# Shaping a minibinder against a Xanthomonadaceae glycosyltransferase

A loop arginine was the most distinctive residue of this site, offering both a positive charge to pair with and a long side chain to lie against. It belonged to the target, an ELM1/GtrOC1 family putative glycosyltransferase from Xanthomonadaceae. All structures and outcomes here were computed, with a prediction rather than an assay deciding each verdict.

Target sequence: MVKRSSAPWTVTDGRAGNVRQAVALASALRQGTHRPLLLQPRAPWRWLSPRRLPGDVNGYGEALATLAAEAPALAIGCGRQAAGALRVLRARGSQVVQILDPRTRAPPAEERRGGRAHRHRR

Starting minibinder, 64 residues: MKAHFYVEISNYEDKGGKLRPLDIWIDKDGNVLAEKVGEDKDTPLSDSDKKLVDIIVEELKKLL

In silico complex, binder last:
Amino acid sequence: MVKRSSAPWTVTDGRAGNVRQAVALASALRQGTHRPLLLQPRAPWRWLSPRRLPGDVNGYGEALATLAAEAPALAIGCGRQAAGALRVLRARGSQVVQILDPRTRAPPAEERRGGRAHRHRR
Amino acid sequence: MKAHFYVEISNYEDKGGKLRPLDIWIDKDGNVLAEKVGEDKDTPLSDSDKKLVDIIVEELKKLL
């Protein structure tokens, strides 16, 4: 809904692999520029992320806290620190897209799906 | 499937303002499963959902 041009934010801990993946996804989802947010996670959030802990708005650096107050339209993340931090933005209504550890949630089994899961072979 | 990438889209809306997650799994061979998760797991993917899945998959396959 936000009309601020909605340039997406890429939210990472700055590690090259996480940045590369988040940027690739941001570029695919929105043409144009995107803005990096570099997390500065601190203990204990740093150690336990993405496990939920109290005070998470302040656990990943002042830049995240500032961005959470503005509630961007779209934020894109990669990495376990981003997974913890993006929970803050999601709670404020941001659309969140993220690449997560594939062990976080198992894909549906063919036999368990009664619904319309999309199969897409390329 | 043994996924290589797992992508979650939270606060995705496809009707009526309700927010629905869309989950995408991509294996190392480029095979894809996608699913909407919400109040009813039988919700079909719309054409716009499928296009979104295609865009994401095409980009992430370059990283395989």
């Amino acid at each position: 809904m936000v009309k601020r041009s909605s340039a997406p934010w890429t939210v990472t801990d700055g590690r090259a692999g996480n940045v590369r993946q988040a940027v690739a996804l941001a570029s695919a989802l929105r043409q144009g520029t995107h803005r990096p947010l570099l997390l500065q996670p601190r203990a204990p959030w740093r150690w336990l992320s993405p496990r939920r802990l109290p005070g998470d708005v302040n656990g990943y650096g002042e830049a995240l806290a500032t961005l959470a107050a503005e509630a961007p339209a779209l934020a894109i993340g990669c990495g376990r620190q981003a997974a913890g931090a993006l929970r803050v933005l999601r709670a404020r209504g941001s659309q969140v897209v993220q690449i997560l550890d594939p062990r976080t949630r198992a894909p549906p089994a063919e036999e368990r799906r009664g619904g319309r899961a999309h199969r897409h072979r390329r | 499937m043994k996924a290589h990438f797992y992508v979650e889209i939270s606060n995705y809306e496809d009707k009526g303002g309700k927010l629905r997650p869309l989950d995408i799994w991509i294996d190392k061979d480029g095979n894809v499963l996608a699913e909407k998760v919400g109040e009813d797991k039988d919700t079909p993917l719309s054409d716009s959902d499928k296009k979104l899945v295609d865009i994401i998959v095409e980009e992430l396959k370059k990283l395989l």

The binder's first strand paired through its backbone with target V96, Q98 and L100. Its third strand met the target loop bearing the arginine, R105, its fourth ran beside target H118 to H120, and its helix leaned on target A24, L25 and A28. Below, residues belong to the binder unless marked as the target's.

## Round 1: F5L

F5, on the first strand, only grazed target Q21 and I99. With leucine there, the design ranked far worse and could not be placed reliably on the target. Those faint contacts hardly explained the loss, though the ring may have supported the binder's own fold.

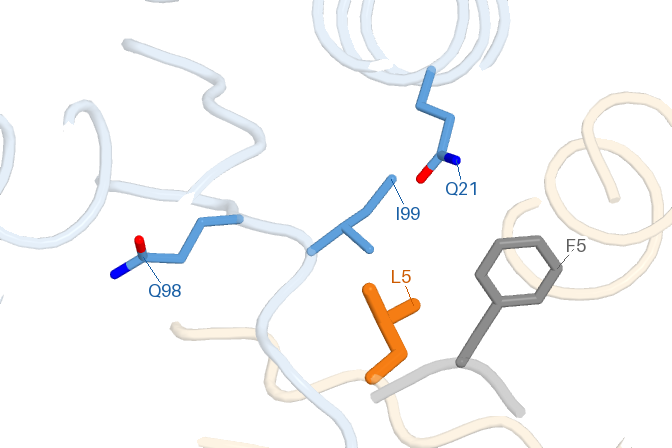
F5L laid onto the earlier pose, with the old side chain in gray, the new one in orange, and target Q21, Q98 and I99 in blue. Here and below, any dashes link polar atoms that lie close in one sampled model; the text goes by what most predictions agree on, which may be fewer bonds.

## Round 2: I9A+A34G+V37A

I9, on the first strand, rested against target V97. On the fourth, A34 shared a backbone hydrogen bond with target H118, and V37 brushed target R105. The predicted loss was large, and no dependable complex emerged. Trimming branched side chains and adding a flexible glycine may have loosened the strands, although no single swap could be blamed.

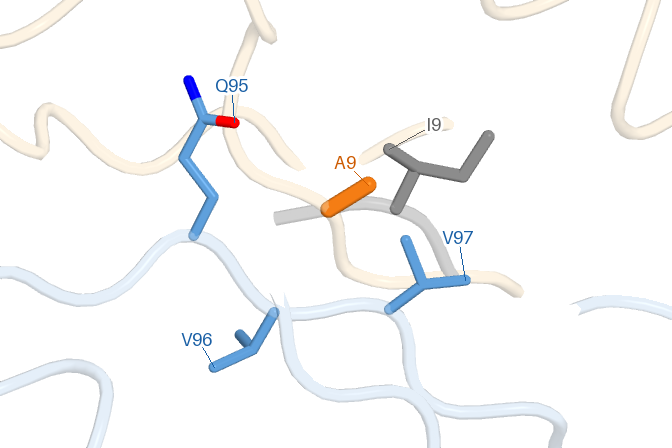
I9A beside target Q95, V96 and V97.

## Round 3: I9K+D42I+I55W

I9 lay against target V97, loop residue D42 against target G115, and helix residue I55 against target A28. The variant underperformed badly in silico, leaving its position uncertain. A charge beside a valine or a bulky ring between helices could each have been responsible, but neither was tested alone.

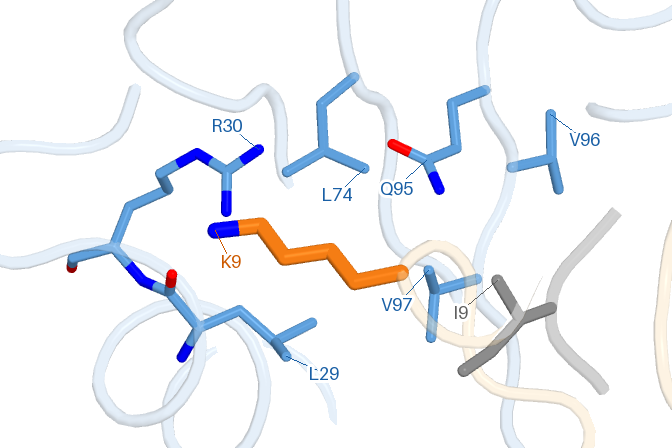
I9K laid onto the earlier pose, near target L29, L74, Q95 and V97.

## Round 4: Y6N+S10V+I56Q

On the first strand, Y6 paired with the backbone of target L100 and nestled among target L100, P102, T104 and R105, while S10 hydrogen-bonded to target R90 and V96. In the helix, I56 contacted target L25. Together, the swaps were expected to reduce affinity sharply. No credible arrangement was found, perhaps because strand and helix both gave up nonpolar surface.

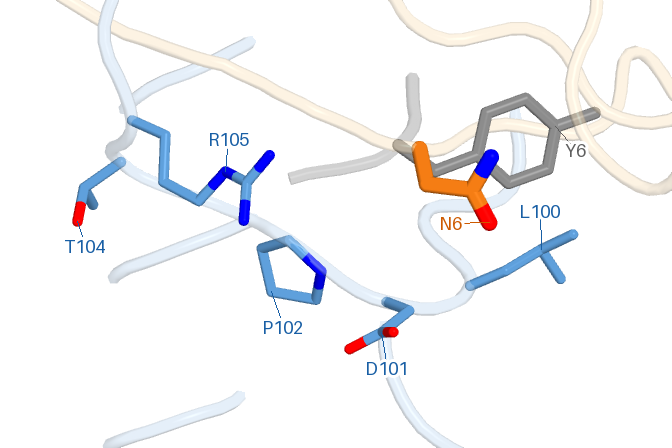
Y6N among target L100, P102, T104 and R105.

## Round 5: K50N

K50, in the helix, had no lasting contact with the target. Asparagine left the ranking about the same and was not kept. It found no partner either, which probably explained the tolerance, although Y12 now reached target R90.

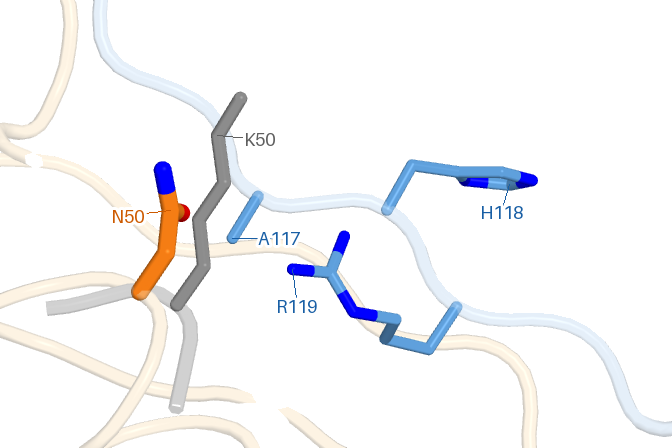
K50N near target A117, H118 and R119.

## Round 6: E8S

E8 joined the first strand to target Q98 through a backbone hydrogen bond. The serine variant performed much like its parent in silico and was set aside. The bond survived, as backbone pairing often does when a side chain changes. Elsewhere, E35 gained a salt bridge to target R116, while S10 lost target R90 and N11 lost target Q95.

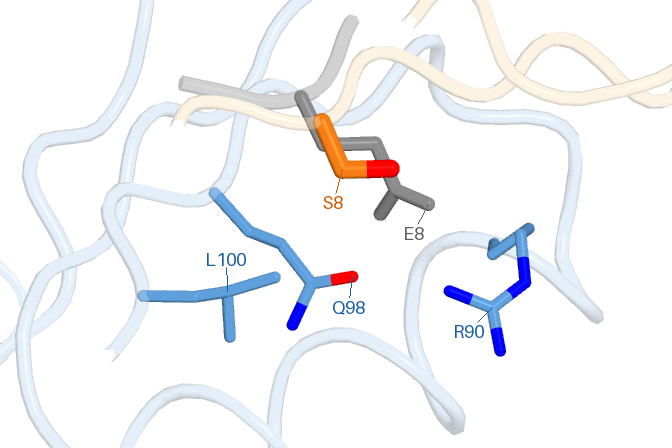
E8S with target R90, Q98 and L100.

## Round 7: A34M+D54K+L60K

A34 paired with the backbone of target H118. In the helix, D54 hydrogen-bonded to target H120, and L60 skimmed target I99. The modelled interface deteriorated severely, with no trustworthy pose remaining. Added lysines may have suited this arginine-rich target poorly, or methionine may have crowded the strand pairing.

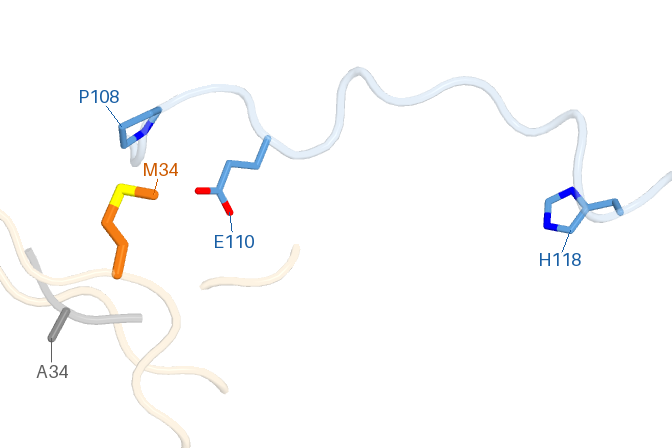
A34M near target P108, E110 and H118.

## Round 8: Y6N

This swap from round 4 returned alone, removing the ring that lay among target L100, P102, T104 and R105. The design ranked far worse and had no convincing placement. Y6N was thus sufficient for a large predicted loss, probably because a short polar side chain could not cover the same surface. The effects of S10V and I56Q remained unknown.

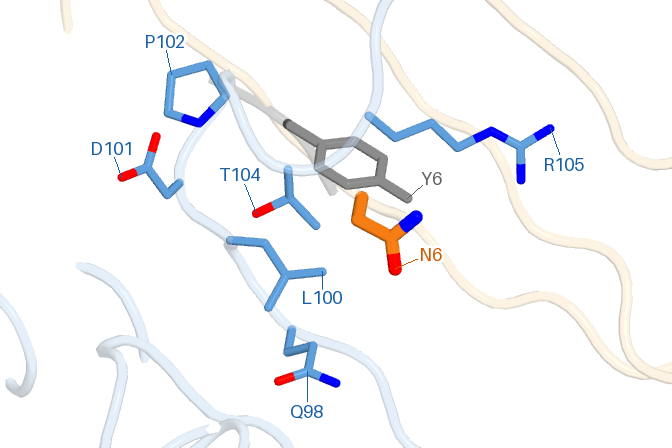
Y6N laid onto the earlier pose, beside target L100, P102, T104 and R105.

## Round 9: V7Y+I55F+K61E

V7, on the first strand, lightly touched target V97, Q98 and I99. In the helix, I55 met target A28, and K61 had no regular partner. A large predicted loss followed, and the complex was left unresolved. The aromatic rings may have been too bulky, a reading compatible with I55W in round 3 but unproven.

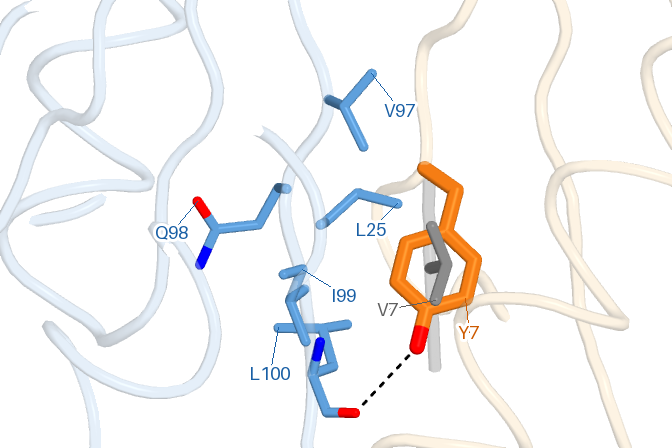
V7Y near target L25, V97, Q98 and I99.

## Round 10: D23E

D23, on the third strand, formed a salt bridge with target R105. Lengthening it brought no clear predicted change, so aspartate stayed. Glutamate kept the bridge and also lay along the arginine, suggesting that either acid could serve. The binder shifted, gaining contacts such as A34 with target P108 but losing the hydrogen bond from S10 to target R90.

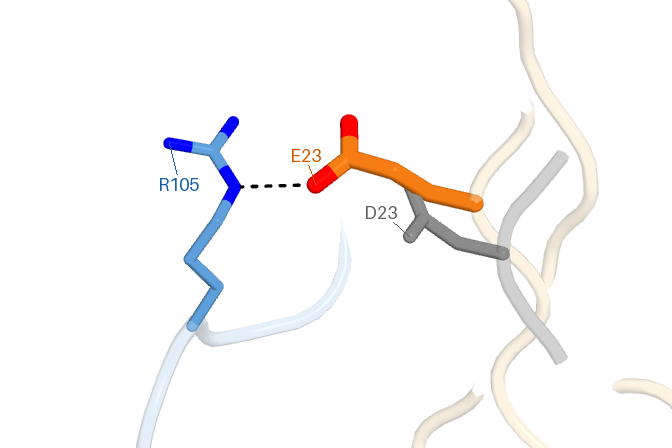
D23E beside target R105.

## Round 11: A3G+F5Y+Y12E

Loop residue A3 grazed target P102, F5 grazed target Q21 and I99, and Y12, on the second strand, made no consistent target contact. The combination underperformed heavily in silico and yielded no reliable pose. Such sparse contacts offered little explanation, although F5 had already appeared sensitive in round 1.

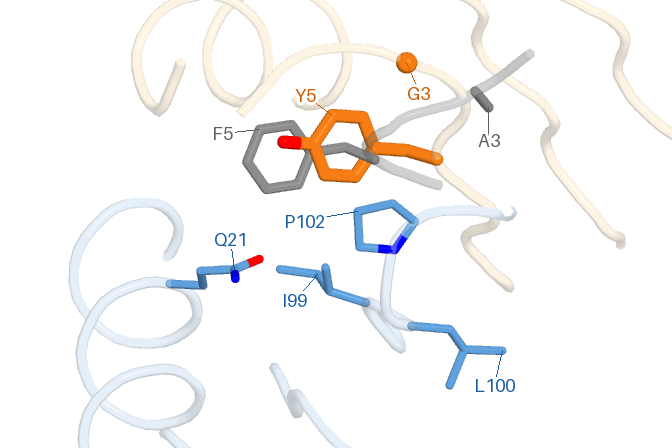
F5Y and A3G with target Q21, I99, L100 and P102.

## Round 12: L33G

L33, on the fourth strand, leaned against target R119. Removing its side chain was expected to reduce affinity greatly, and the binder's placement became uncertain. Glycine probably cost both packing and stiffness, right beside the backbone bond between A34 and target H118.

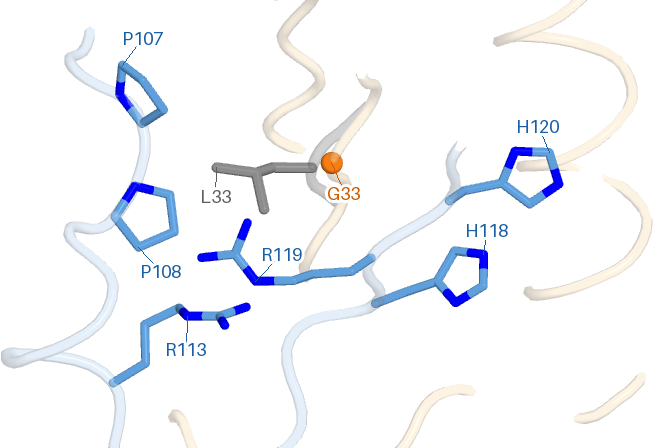
L33G laid onto the earlier pose, near target P108, H118, R119 and H120.

## Round 13: G17N+P21K+D49E

G17 and P21 sat on the third strand and D49 in the helix, none in sustained contact with the target. The variant ranked far worse, with no dependable complex. The contacts did not explain this. Glycine and proline have unusual backbone preferences, so replacing them may have altered the fold.

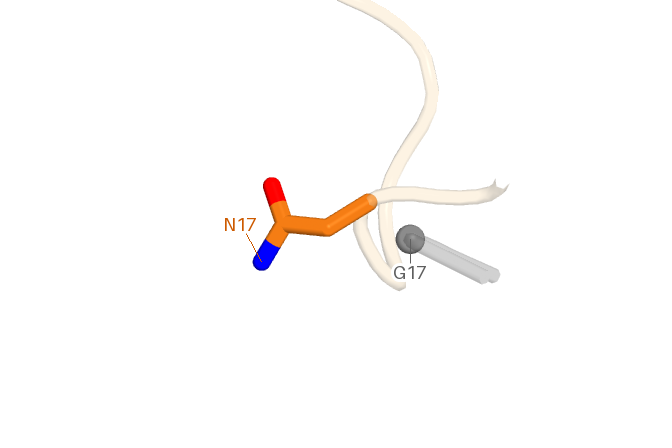
G17N laid onto the earlier pose, with no target residue close enough to be drawn.

## Round 14: Y6F

Y6 lay among target L100, P102, T104 and R105, and this swap removed only its hydroxyl. The modelled interface improved, and the variant replaced the starting design as the best design so far. F6 kept the packing and backbone pairing, while E8 gained a salt bridge to target R105 and L33 reached target P108. Set beside Y6N, this suggested that the ring mattered and the hydroxyl was dispensable.

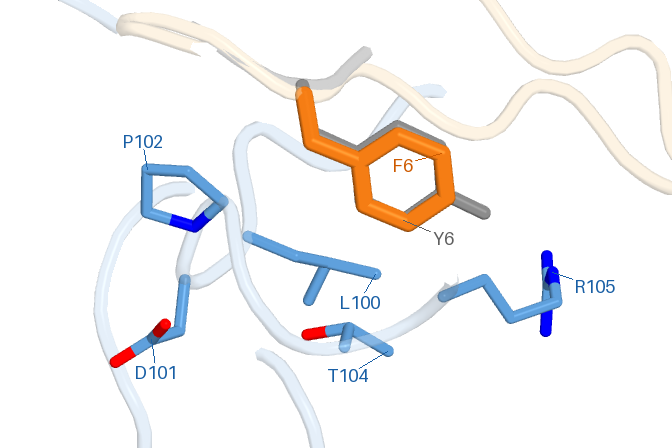
Y6F among target L100, P102, T104 and R105.

## Round 15: F5L+F6V+I9T

Along the first strand, F5 brushed target Q21, I99 and P102, F6 covered the target loop from L100 to R105, and I9 contacted target Q95 and V97. Against the Y6F design, the predicted loss was large, and no credible pose remained. F5L had already been damaging alone, and losing the neighbouring ring may have compounded the harm.

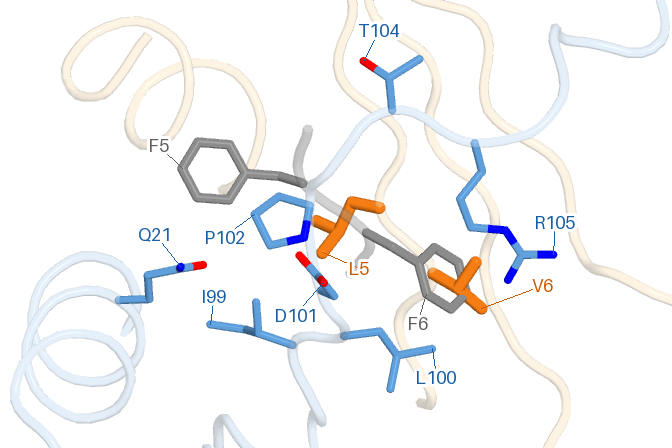
F6V and F5L with target Q21, I99, L100, P102 and R105.

## Round 16: L45E

In the best design so far, loop residue L45 just reached target H120. Glutamate made the modelled interface deteriorate sharply. E45 only grazed target R116, and the binder shifted. F5 and L60 gained packing, but M1 lost target P107, F6 lost target T104, and S10 lost its bond to target R90. The leucine may have braced the binder internally in a way a charged residue could not.

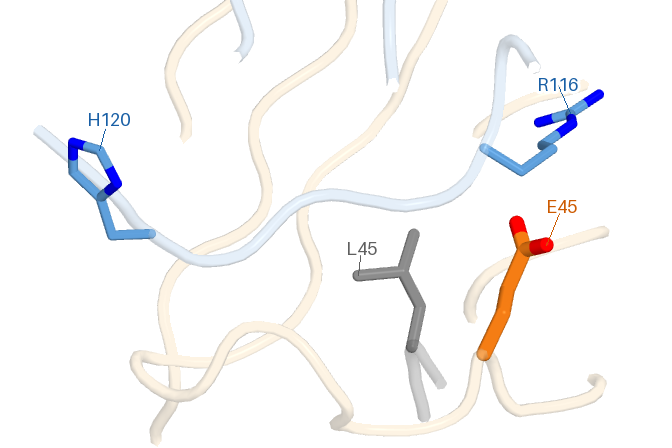
L45E near target R116 and H120.

## Round 17: H4K

H4, on the first strand, made glancing contact with target P102. The lysine variant ranked worse and was dropped. K4 touched the proline just as lightly, so the local contact did not explain the result. Changes farther away may have mattered: L19, L33 and I55 lost target R90, P108 and L29, respectively, although F5 and L63 gained packing against target Q21 and R20.

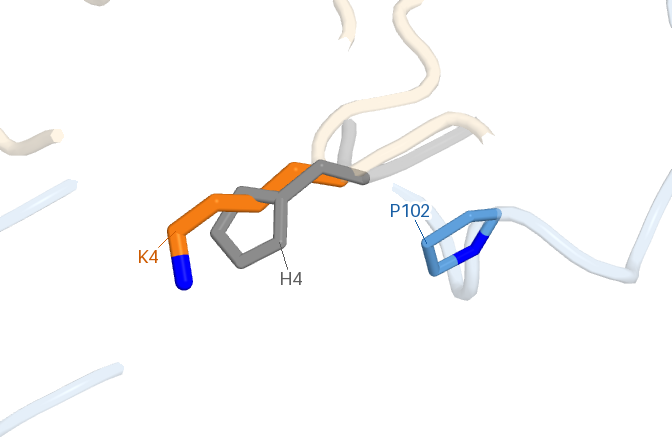
H4K beside target P102.

## Round 18: F6Y+P21R+L63F

F6 lay among target L100, P102, T104 and R105, P21 had no stable target partner, and L63, near the end of the helix, skimmed target Q21. The combination outperformed the Y6F design in silico and was carried forward.

The restored Y6 kept its packing and hydrogen-bonded to target R105. R21 lay against that same arginine despite their like charges, as arginine side chains sometimes can. F63 spread across target R20, Q21 and A24. Broader packing plausibly produced the predicted gain, but no swap could be credited separately.

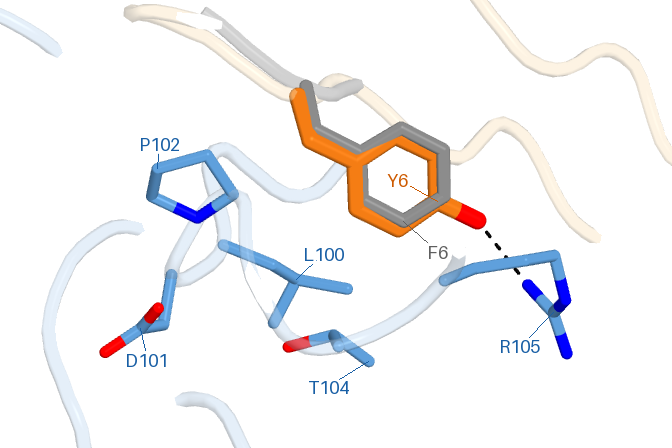
F6Y among target L100, P102, T104 and R105.

## The final design

The best design overall came from round 18: MKAHFYVEISNYEDKGGKLRRLDIWIDKDGNVLAEKVGEDKDTPLSDSDKKLVDIIVEELKKFL

Because position 6 had returned to tyrosine, it differed from the start only by P21R+L63F. It ranked far better than the starting design, and its interface was predicted with confidence.

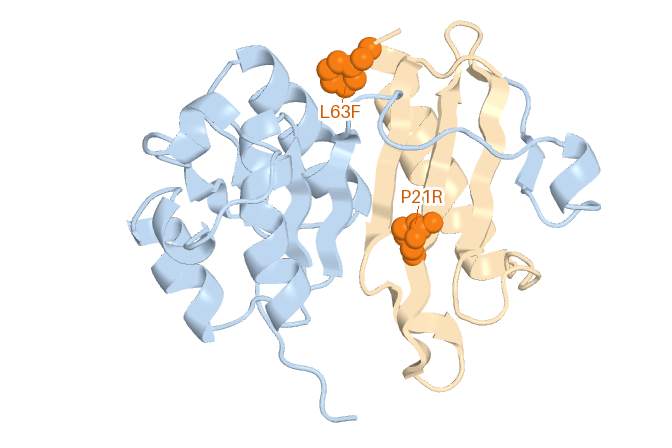
The whole final complex, with the target in pale blue, the binder in pale orange, and side chains that differ from the start as orange spheres.

## What this target wanted from a binder

The predictions favored a binder that paired backbones on both sides of the site, with positions 6, 8 and 10 against target L100, Q98 and V96, and positions 32 and 34 against target H120 and H118. Position 6 called for an aromatic ring, either phenylalanine or tyrosine, whereas position 8 accepted glutamate or serine.

Around target R105, the favored design placed an acid of either length at 23, tryptophan at 25 and arginine at 21. Against the target helix it placed nonpolar I55, I56, L60 and F63. W25 was never varied, and R21 and F63 were supported only as a pair.

The predictions also favored keeping H4, F5, L33 and L45, however modest their contacts looked. The clearest swaps to avoid were F5L, Y6N, L33G and L45E, each of which gave up a ring or a nonpolar side chain and alone brought a large predicted loss.